User: The target is a DUF4440 domain-containing protein from the PVC group of bacteria, and the binder is a nanobody.

Target sequence: MNSTSNDGEKMEKQMWEDIKAKNWEVVESKIAEGFQSVHQDGARDRASEISLIKNLNVGRVEFNDFKSTMSGDNVVVTYMISVQETIDLEQLPTKPTPRLSVWKKGARDWQWICHANLNPIP

Starting nanobody: QVQLVESGGGMVQPGGSLRLSCAASGFIFKFFSTSWVRRAPGKGPEWVSTIKRGGGRTSYADSVKGRFTISRDNAKNTLYLQMNSLKPEDTALYYCAREVSYSLGLKATHWGQGTQVTVSS

Folding the sequences together gives this model.
């Protein structure tokens, strides 16, 4: 019963590590069938999120300001992240972005059910 | 393998019109935002227009607003650029690009070979 804020932070950090390591089988298994996300280019469903994140080359990540809350079988996680990214060997700008994720307890494991990538604060 | 093939360029007089096409293959076109970028002789790349993957959200460089219209047909895997009221400064090699999302926005990552547009008397 007692999932702590620590569990939400751990799951979110592990997802970023799995993406960084390109462990796509693991990443896909953690994304729920009803998944939705929103980014600067608009909303994504599970299929489009998976297709788009496979183009990422994630380097160093820096997390700040984690908060986790629990509502029933859901853990809501908010945080700031700076992500070092490369596309086609070009290093992209890095700036903190606010994030929100929800993890829902499934039959066997927790699953990512939504993610928001918000514009950085000026 | 991702392929983008531009077509529809040519020579046209000032004030004329052209419609560019970009045929996409090797990826699920409807999942990706796409854009037009141009390169004038002796200059670096200049972003022209972007259309989000849903097709409803478009943006344009100030230099082409009101004259160019970007559109896409996700069923045909094709991106379009309707260019009206063409000016000599629109002369450039026009590329279509696939955009990928990263933390701060979109980045063009795949390009065609381009189609030449020449606007001259």
């Amino acid at each position: 019963m007692n999932s702590t804020s620590n569990d939400g932070e751990k799951m979110e950090k592990q997802m970023w590590e799995d993406i960084k390591a390109k462990n796509w089988e693991v990443v896909e298994s953690k994304i729920a069938e009803g998944f939705q996300s929103v980014h600067q280019d608009g909303a994504r469903d599970r299929a489009s999120e998976i297709s788009l994140i496979k183009n990422l080359n994630v380097g160093r990540v820096e997390f700040n300001d984690f908060k986790s809350t629990m509502s029933g079988d859901n853990v809501v996680v908010t945080y700031m992240i700076s992500v070092q990214e490369t596309i086609d060997l070009e290093q992209l700008p890095t700036k903190p972005t606010p994030r929100l994720s929800v993890w829902k307890k499934g039959a066997r494991d927790w699953q990512w059910i939504c993610h928001a990538n918000l514009n950085p604060i000026p | 393998q991702v392929q983008l093939v531009e077509s529809g360029g040519g020579m046209v007089q000032p004030g004329g019109s052209l419609r560019l096409s970009c045929a996409a293959s090797g990826f699920i076109f409807k999942f990706f935002s796409t854009s037009w970028v141009r390169r004038a002789p002796g200059k670096g790349p200049e972003w022209v227009s972007t259309i989000k993957r849903g097709g409803g959200r478009t943006s344009y460089a100030d230099s082409v607003k009101g004259r160019f219209t970007i559109s896409r047909d996700n069923a045909k895997n094709t991106l379009y650029l309707q260019m009206n009221s063409l000016k000599p400064e629109d002369t450039a090699l026009y590329y279509c690009a696939r955009e990928v999302s990263y933390s701060l926005g979109l980045k063009a990552t795949h390009w065609g070979q381009g189609t030449q547009v020449t606007v001259s008397s």

Where do they meet?

Reply: Every structure and every effect on binding here is computed by a predictive model, not measured. Numbering is sequential along each chain, with no antibody scheme.

The site includes the target's loop around D41, a helical stretch from A47 to N55, and a patch around E85, I87 and L92. The nanobody's CDR1 lies against the helix, CDR2 faces D41, and CDR3 reaches across the patch. Each candidate is built on and compared with the template, meaning the best design so far.

User: What does F32I+S33Y+K52R+V100W do to the nanobody?

Reply: It brings a large predicted loss, so the starting design remains the template. There, binder F32 touches target L52, binder S33 and K52 sit by target D41, and binder V100 meets target N55 and I87. The candidate cannot be placed reliably. The bulky tyrosine and tryptophan may crowd the interface, but no edit can be singled out.

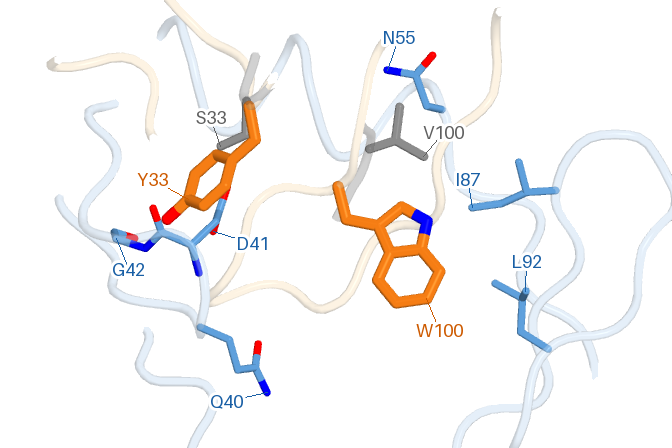
V100W and S33Y overlaid on the template's pose near target D41, N55 and I87, with old side chains gray, new ones orange and target residues blue. These views use one predicted model apiece and draw its polar contacts as dashes; the text counts only contacts that most of the models share.

User: And R53V?

Reply: This is predicted to improve binding and becomes the template. In CDR2, arginine forms a salt bridge with target D41 and a hydrogen bond to the A43 backbone, but lies close to the target's positive R44. Valine simply rests against D41, which gains a hydrogen bond from binder S33. Relief of charge repulsion plausibly outweighs the contacts lost here and elsewhere.

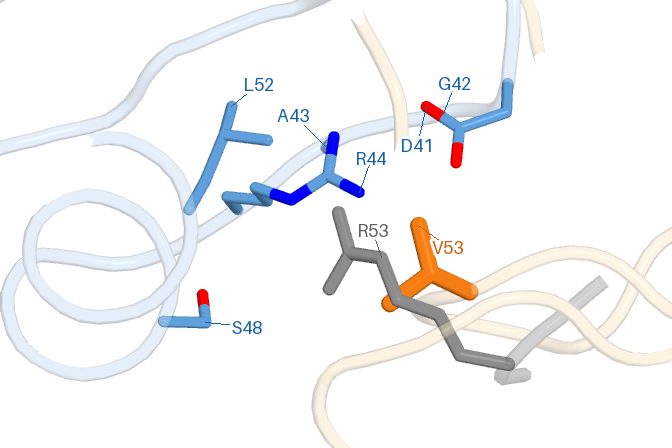
R53V beside target D41, A43 and R44.

User: How about V53R+V100L+S101D+Y102L?

Reply: By the model, this candidate is far less likely to bind, and it is dropped. The template's V100, S101 and Y102 touch target I87, L52 and the E85 patch respectively, whereas the candidate has no dependable pose. Restoring arginine may revive the repulsion, and aspartate may be costly beside a leucine, but these effects are not separated.

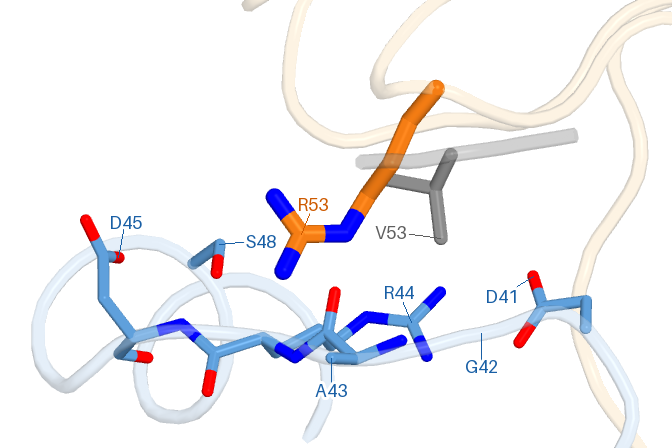
V53R overlaid on the template's pose near target D41 and R44.

User: What happens with K30D+K107I?

Reply: The pair gives a predicted gain, and both edits are carried forward. In CDR3, K107 makes a salt bridge with target E90 and touches L92. Isoleucine keeps only the L92 contact, which suits its nonpolar side chain. Binder position 30 has no steady contact before or after, although neighbouring F31 gains a backbone hydrogen bond to target R44. Binder S103 loses its bond to target R99. Either edit could account for the gain.

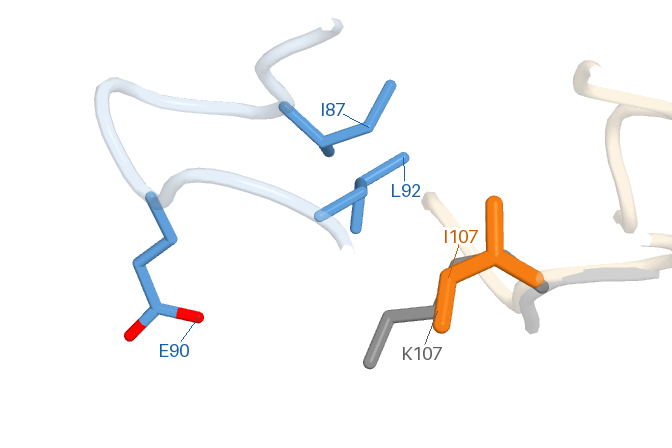
K107I with target I87, E90 and L92.

User: And F29L+K52F+Y102F+L104S?

Reply: It outperforms the template in silico and replaces it. Binder Y102 touches target E85, L92 and P93, while F102 lies among L56, E85, I87 and L92, a largely nonpolar setting that may favor a ring without a hydroxyl. Binder F52 meets target D41 as lysine does, and position 29 still lacks a steady contact. Binder L104 lies along target P93 to K95, whereas serine only grazes the surface.

Elsewhere, binder F32 gains helix contacts, and binder S103 regains its bond to target R99 while losing backbone bonds to Q40 and N117. The credit belongs to the edits as a set.

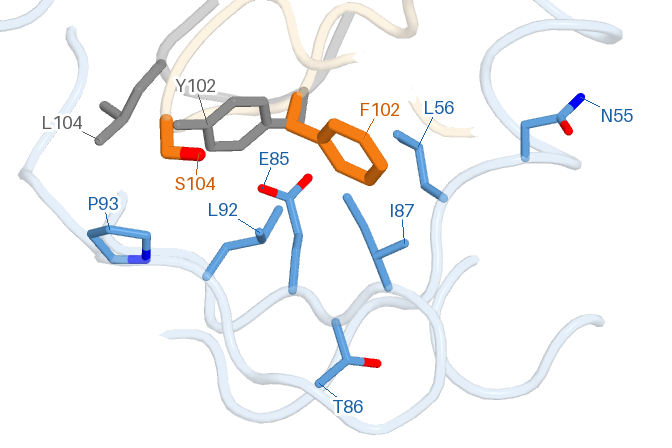
Y102F and L104S near target L56, E85, I87, L92 and P93.

User: What about S101G+F102A+S103D+T109A?

Reply: These edits are predicted to impair binding severely, so the template stays. No trustworthy pose emerges. The smaller residues would strip away side chains that meet target H39, L52 and the I87 patch. Aspartate would also put a charge where binder S103 hydrogen-bonds to target T97 and R99, close to the acidic E85.

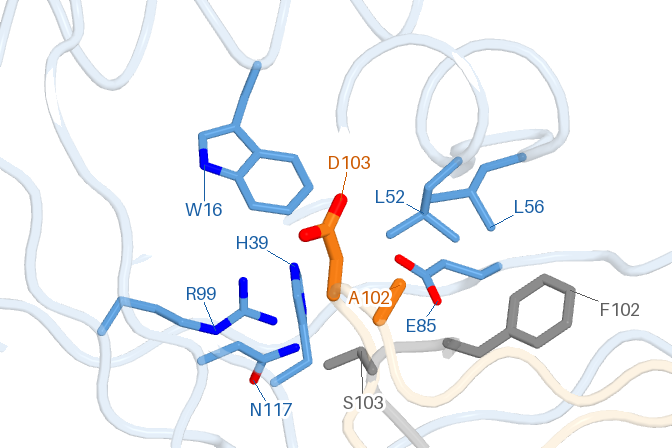
S103D and F102A with target L56, E85 and R99.

User: How does V53N+F102T fare?

Reply: It underperforms badly in silico and is set aside. Binder V53 touches target D41, G42 and R44; asparagine keeps D41 and bonds to the A43 backbone. Threonine at binder 102 retains target L92 but loses L56, E85 and I87. Losing the ring is a plausible cause, though the asparagine may contribute.

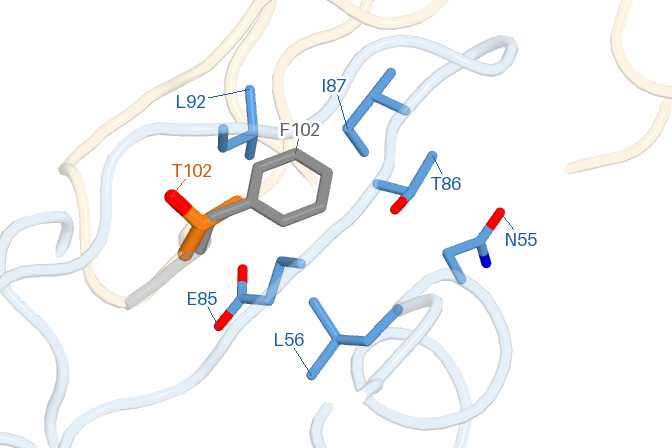
F102T among target L56, E85, I87 and L92.

User: What does F32E do?

Reply: It produces a predicted loss, so F32 stays. This CDR1 ring lies against S51, L52 and N55 on the target's helix. Glutamate offers only a hydrogen bond to N55, and binder F31 and S101 lose contacts too. The helix appears to favor broad nonpolar cover over that polar link.

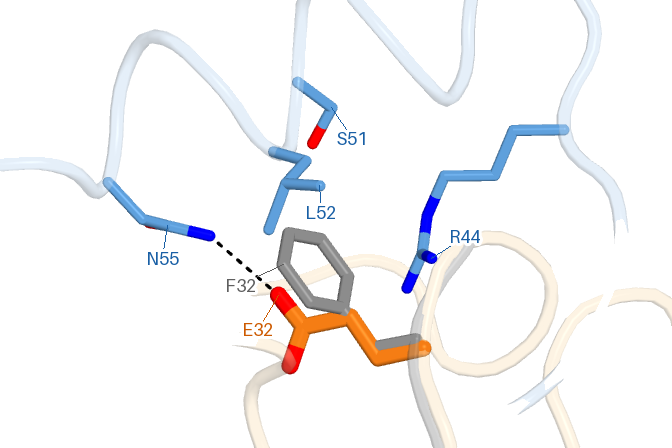
F32E beside target S51, L52 and N55.

User: And V100N?

Reply: Binding becomes much less likely, by the model, and valine is kept. It only brushes target L52, N55 and L56, and asparagine still brushes L52 and N55, while binder I107 loses touch with target I87. These small shifts do not explain so large an effect. A polar amide may be poorly accommodated near the leucines.

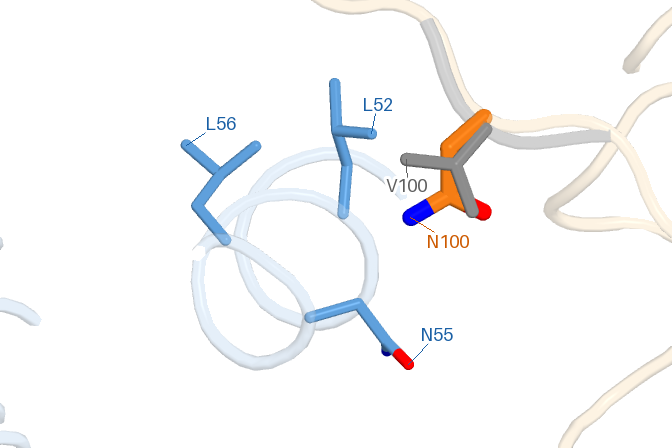
V100N near target L52, N55 and L56.

User: What comes of F31S+R57L+F102R+T109A?

Reply: A large predicted loss, leaving the template unchanged. Its F31 covers target A47, S48 and S51, its F102 and T109 meet target I87, and its R57 skims the target's D41 loop. The candidate's placement is uncertain. Removing both rings and bringing a charge to the nonpolar patch probably hurts, but the blame cannot be divided.

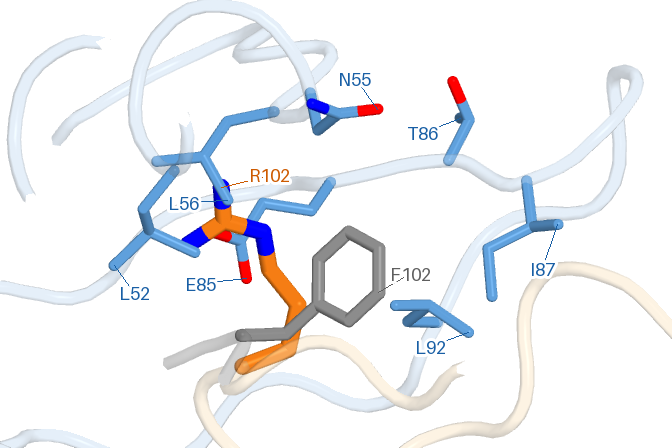
F102R overlaid on the template's pose near target L56, I87 and L92.

User: How about F52Q?

Reply: This edit is predicted to impair binding and is not kept. Both side chains touch target D41, but with glutamine, binder S33 loses its hydrogen bond to D41 and binder V53 loses contact with target G42. The rigid ring may help seat its neighbours against this loop.

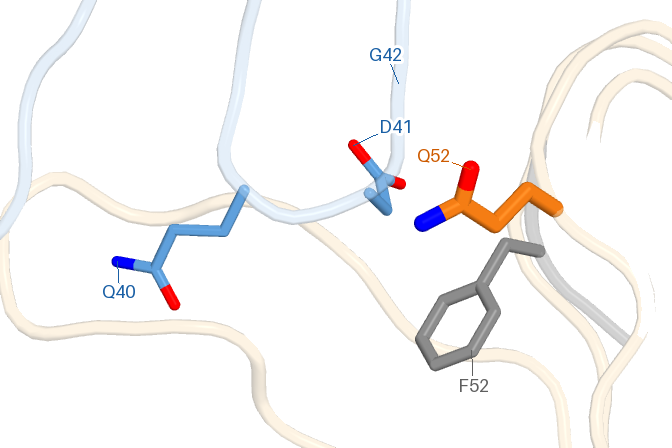
F52Q beside target Q40, D41 and G42.

User: And R57H?

Reply: It underperforms in silico, so arginine remains. In CDR2, R57 lightly touches target Q40, D41 and G42, while the shorter histidine makes no lasting contact. Binder V53 gains a backbone hydrogen bond with D41 but loses G42. Arginine's reach, or its positive charge near the aspartate, may be useful.

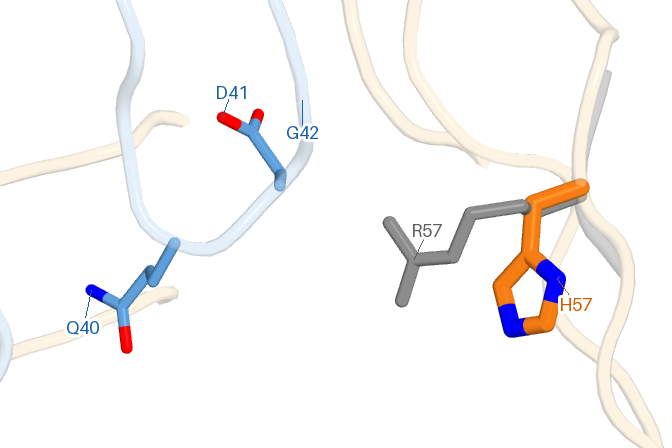
R57H with target Q40, D41 and G42.

User: What is the effect of S103Y?

Reply: The candidate is far less likely to bind, by the model, and is discarded. Binder S103 nestles against target V83, hydrogen-bonds to T97 and R99, and bonds through its backbone to E85. With tyrosine, the nanobody has no reliable placement, which suggests that the ring is too large for this niche.

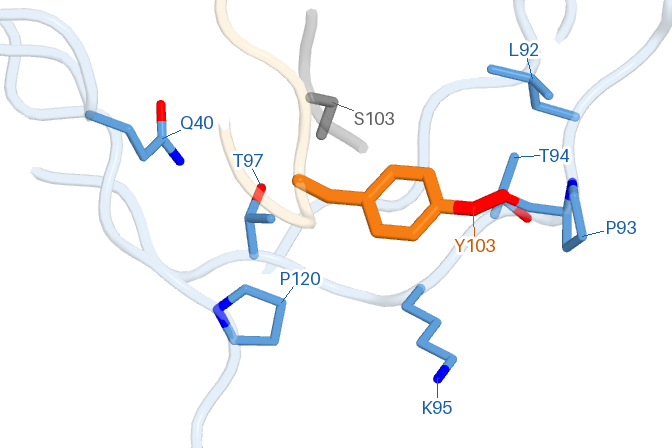
S103Y with target P93, K95 and T97.

User: What about F31V+S101Y+F102K+S104V?

Reply: The predicted loss is large, and the template holds. The edits alter binder F31 on the target helix, S101 against target H39 and L52, F102 in the nonpolar patch, and the lightly engaged S104. New contacts cannot be assigned with confidence, so lost rings and crowding at 101 are only possible explanations.

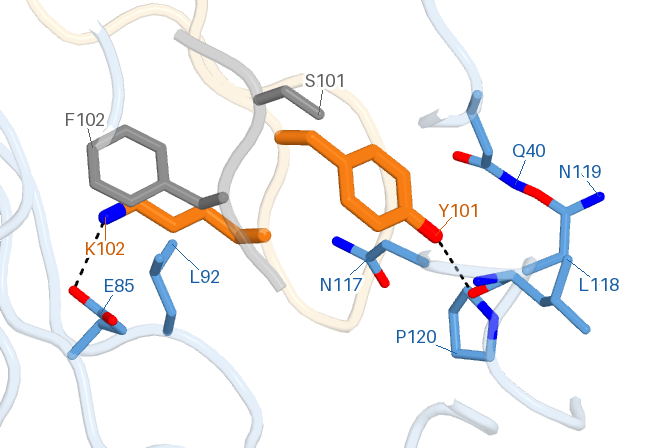
F102K and S101Y with target Q40, E85, L92 and N117.

User: And S33N+V53L+F102Y+T109I?

Reply: It falls far below the template in silico, so none of it is kept. The template's S33 and V53 meet target D41, and its F102 and T109 meet target I87. Every replacement is larger, so cumulative crowding may explain why no convincing pose appears. Tyrosine at 102 is compatible with the starting interface and cannot be assumed to be the cause.

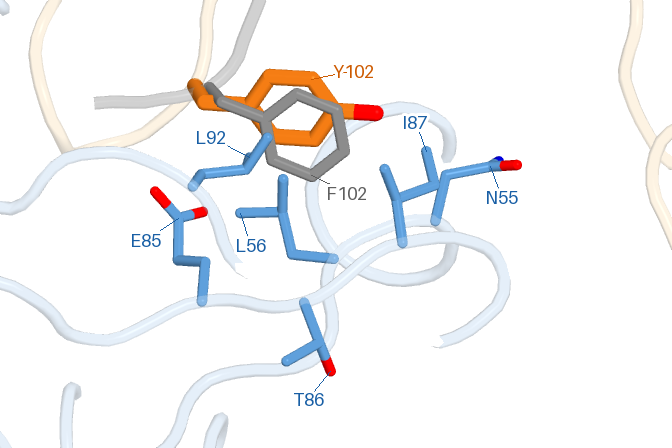
F102Y near target L56, E85, I87 and L92.

User: How does S103N do?

Reply: It is predicted to impair binding sharply, and serine stays. Asparagine still touches target V83 and bonds to T97, and it adds a bond to the K95 backbone, but serine's links to E85 and R99 disappear. Binder F102 also loses target I87. Even a modestly larger polar group seems to shift CDR3 unfavorably.

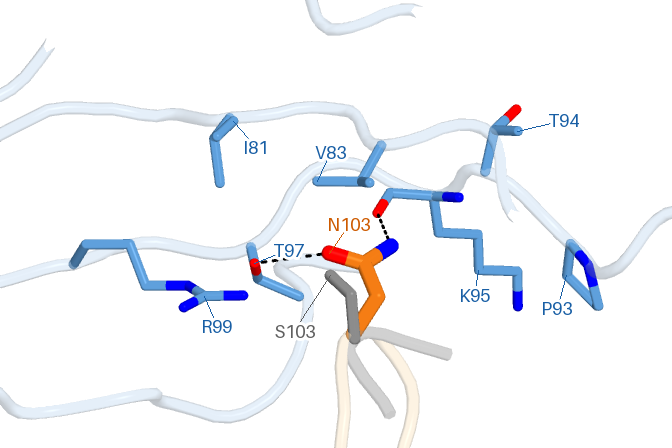
S103N among target V83, K95, T97 and R99.

User: What happens with F32S+R57L+V100L+L106T?

Reply: The model makes binding much less likely, and the template is retained. Its F32 and V100 sit by the target helix, and its R57 and L106 by target D41. The candidate's pose is too uncertain to read. Losses with other edits at 32, 57 and 100 make those positions suspects, though these particular replacements are not isolated.

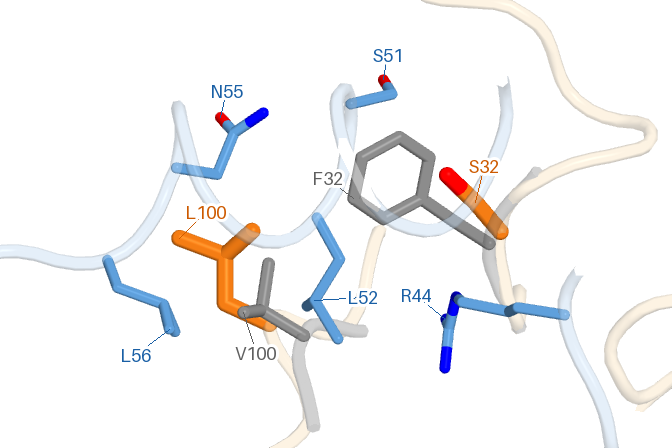
F32S and V100L overlaid on the template's pose near target S51, L52, N55 and L56.

User: And S103G+I107V?

Reply: This pair brings a large predicted loss and is not adopted. Glycine gives up serine's contacts with target V83, E85, T97 and R99 for a backbone bond to Q40. Valine at binder 107 no longer holds target I87 and L92 as isoleucine does. Both residues may be too small for their places, and either could drive the loss.

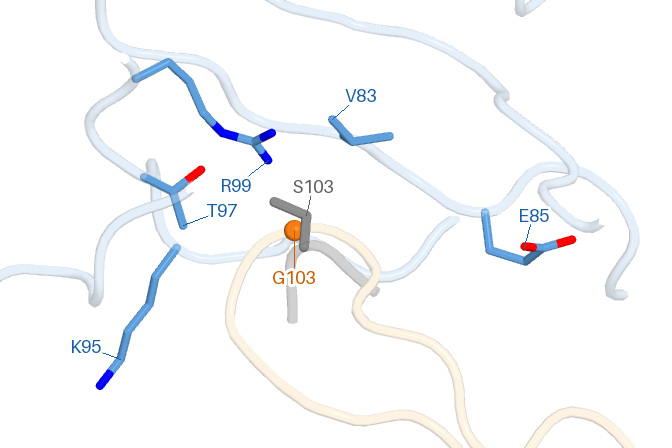
S103G with target V83, E85, T97 and R99.

User: Which design is best overall?

Reply: The one carrying F29L+K30D+K52F+R53V+Y102F+L104S+K107I. It far outperforms the start in silico, and its interface is predicted with confidence.

Final nanobody: QVQLVESGGGMVQPGGSLRLSCAASGFILDFFSTSWVRRAPGKGPEWVSTIFVGGGRTSYADSVKGRFTISRDNAKNTLYLQMNSLKPEDTALYYCAREVSFSSGLIATHWGQGTQVTVSS

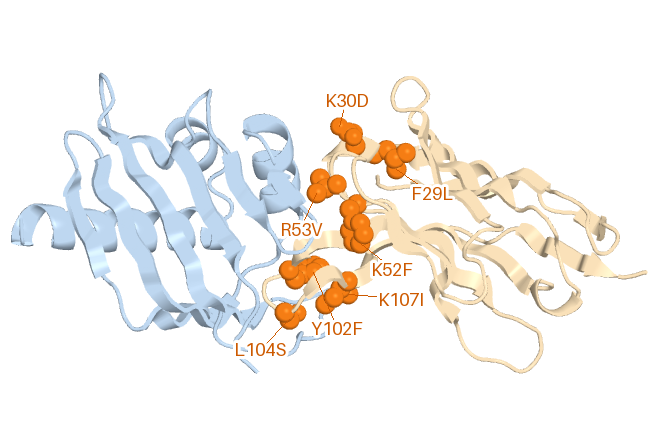
The whole final complex, with the target pale blue, the binder pale orange and side chains that differ from the start as orange spheres.

User: What does this target want from a binder?

Reply: The predictions favor nonpolar cover around a few well-placed hydrogen bonds. Against the target helix, that means aromatic rings at binder 31 and 32, the latter supported by a single edit, with valine at 100 and R98 bonding to target N55. Around target D41, they favor binder S33 as a hydrogen-bond partner, phenylalanine at 52, a small neutral valine at 53 and arginine at 57, with L106 alongside.

At the target's I87 and L92 patch, the favored design uses binder F102 and I107, flanked by T109, although the evidence comes from combined edits. Binder 103 is best as serine, small enough to fit yet able to bond to target T97 and R99.

The predictions argue against larger residues at binder 103, polar replacements at 32, 52 or 100, and arginine at 53 beside target R44. Every combination that removes the ring at 102 also fares poorly. Salt bridges need not be preserved for their own sake, since the binder gives up those to target D41 and E90 in candidates with predicted gains.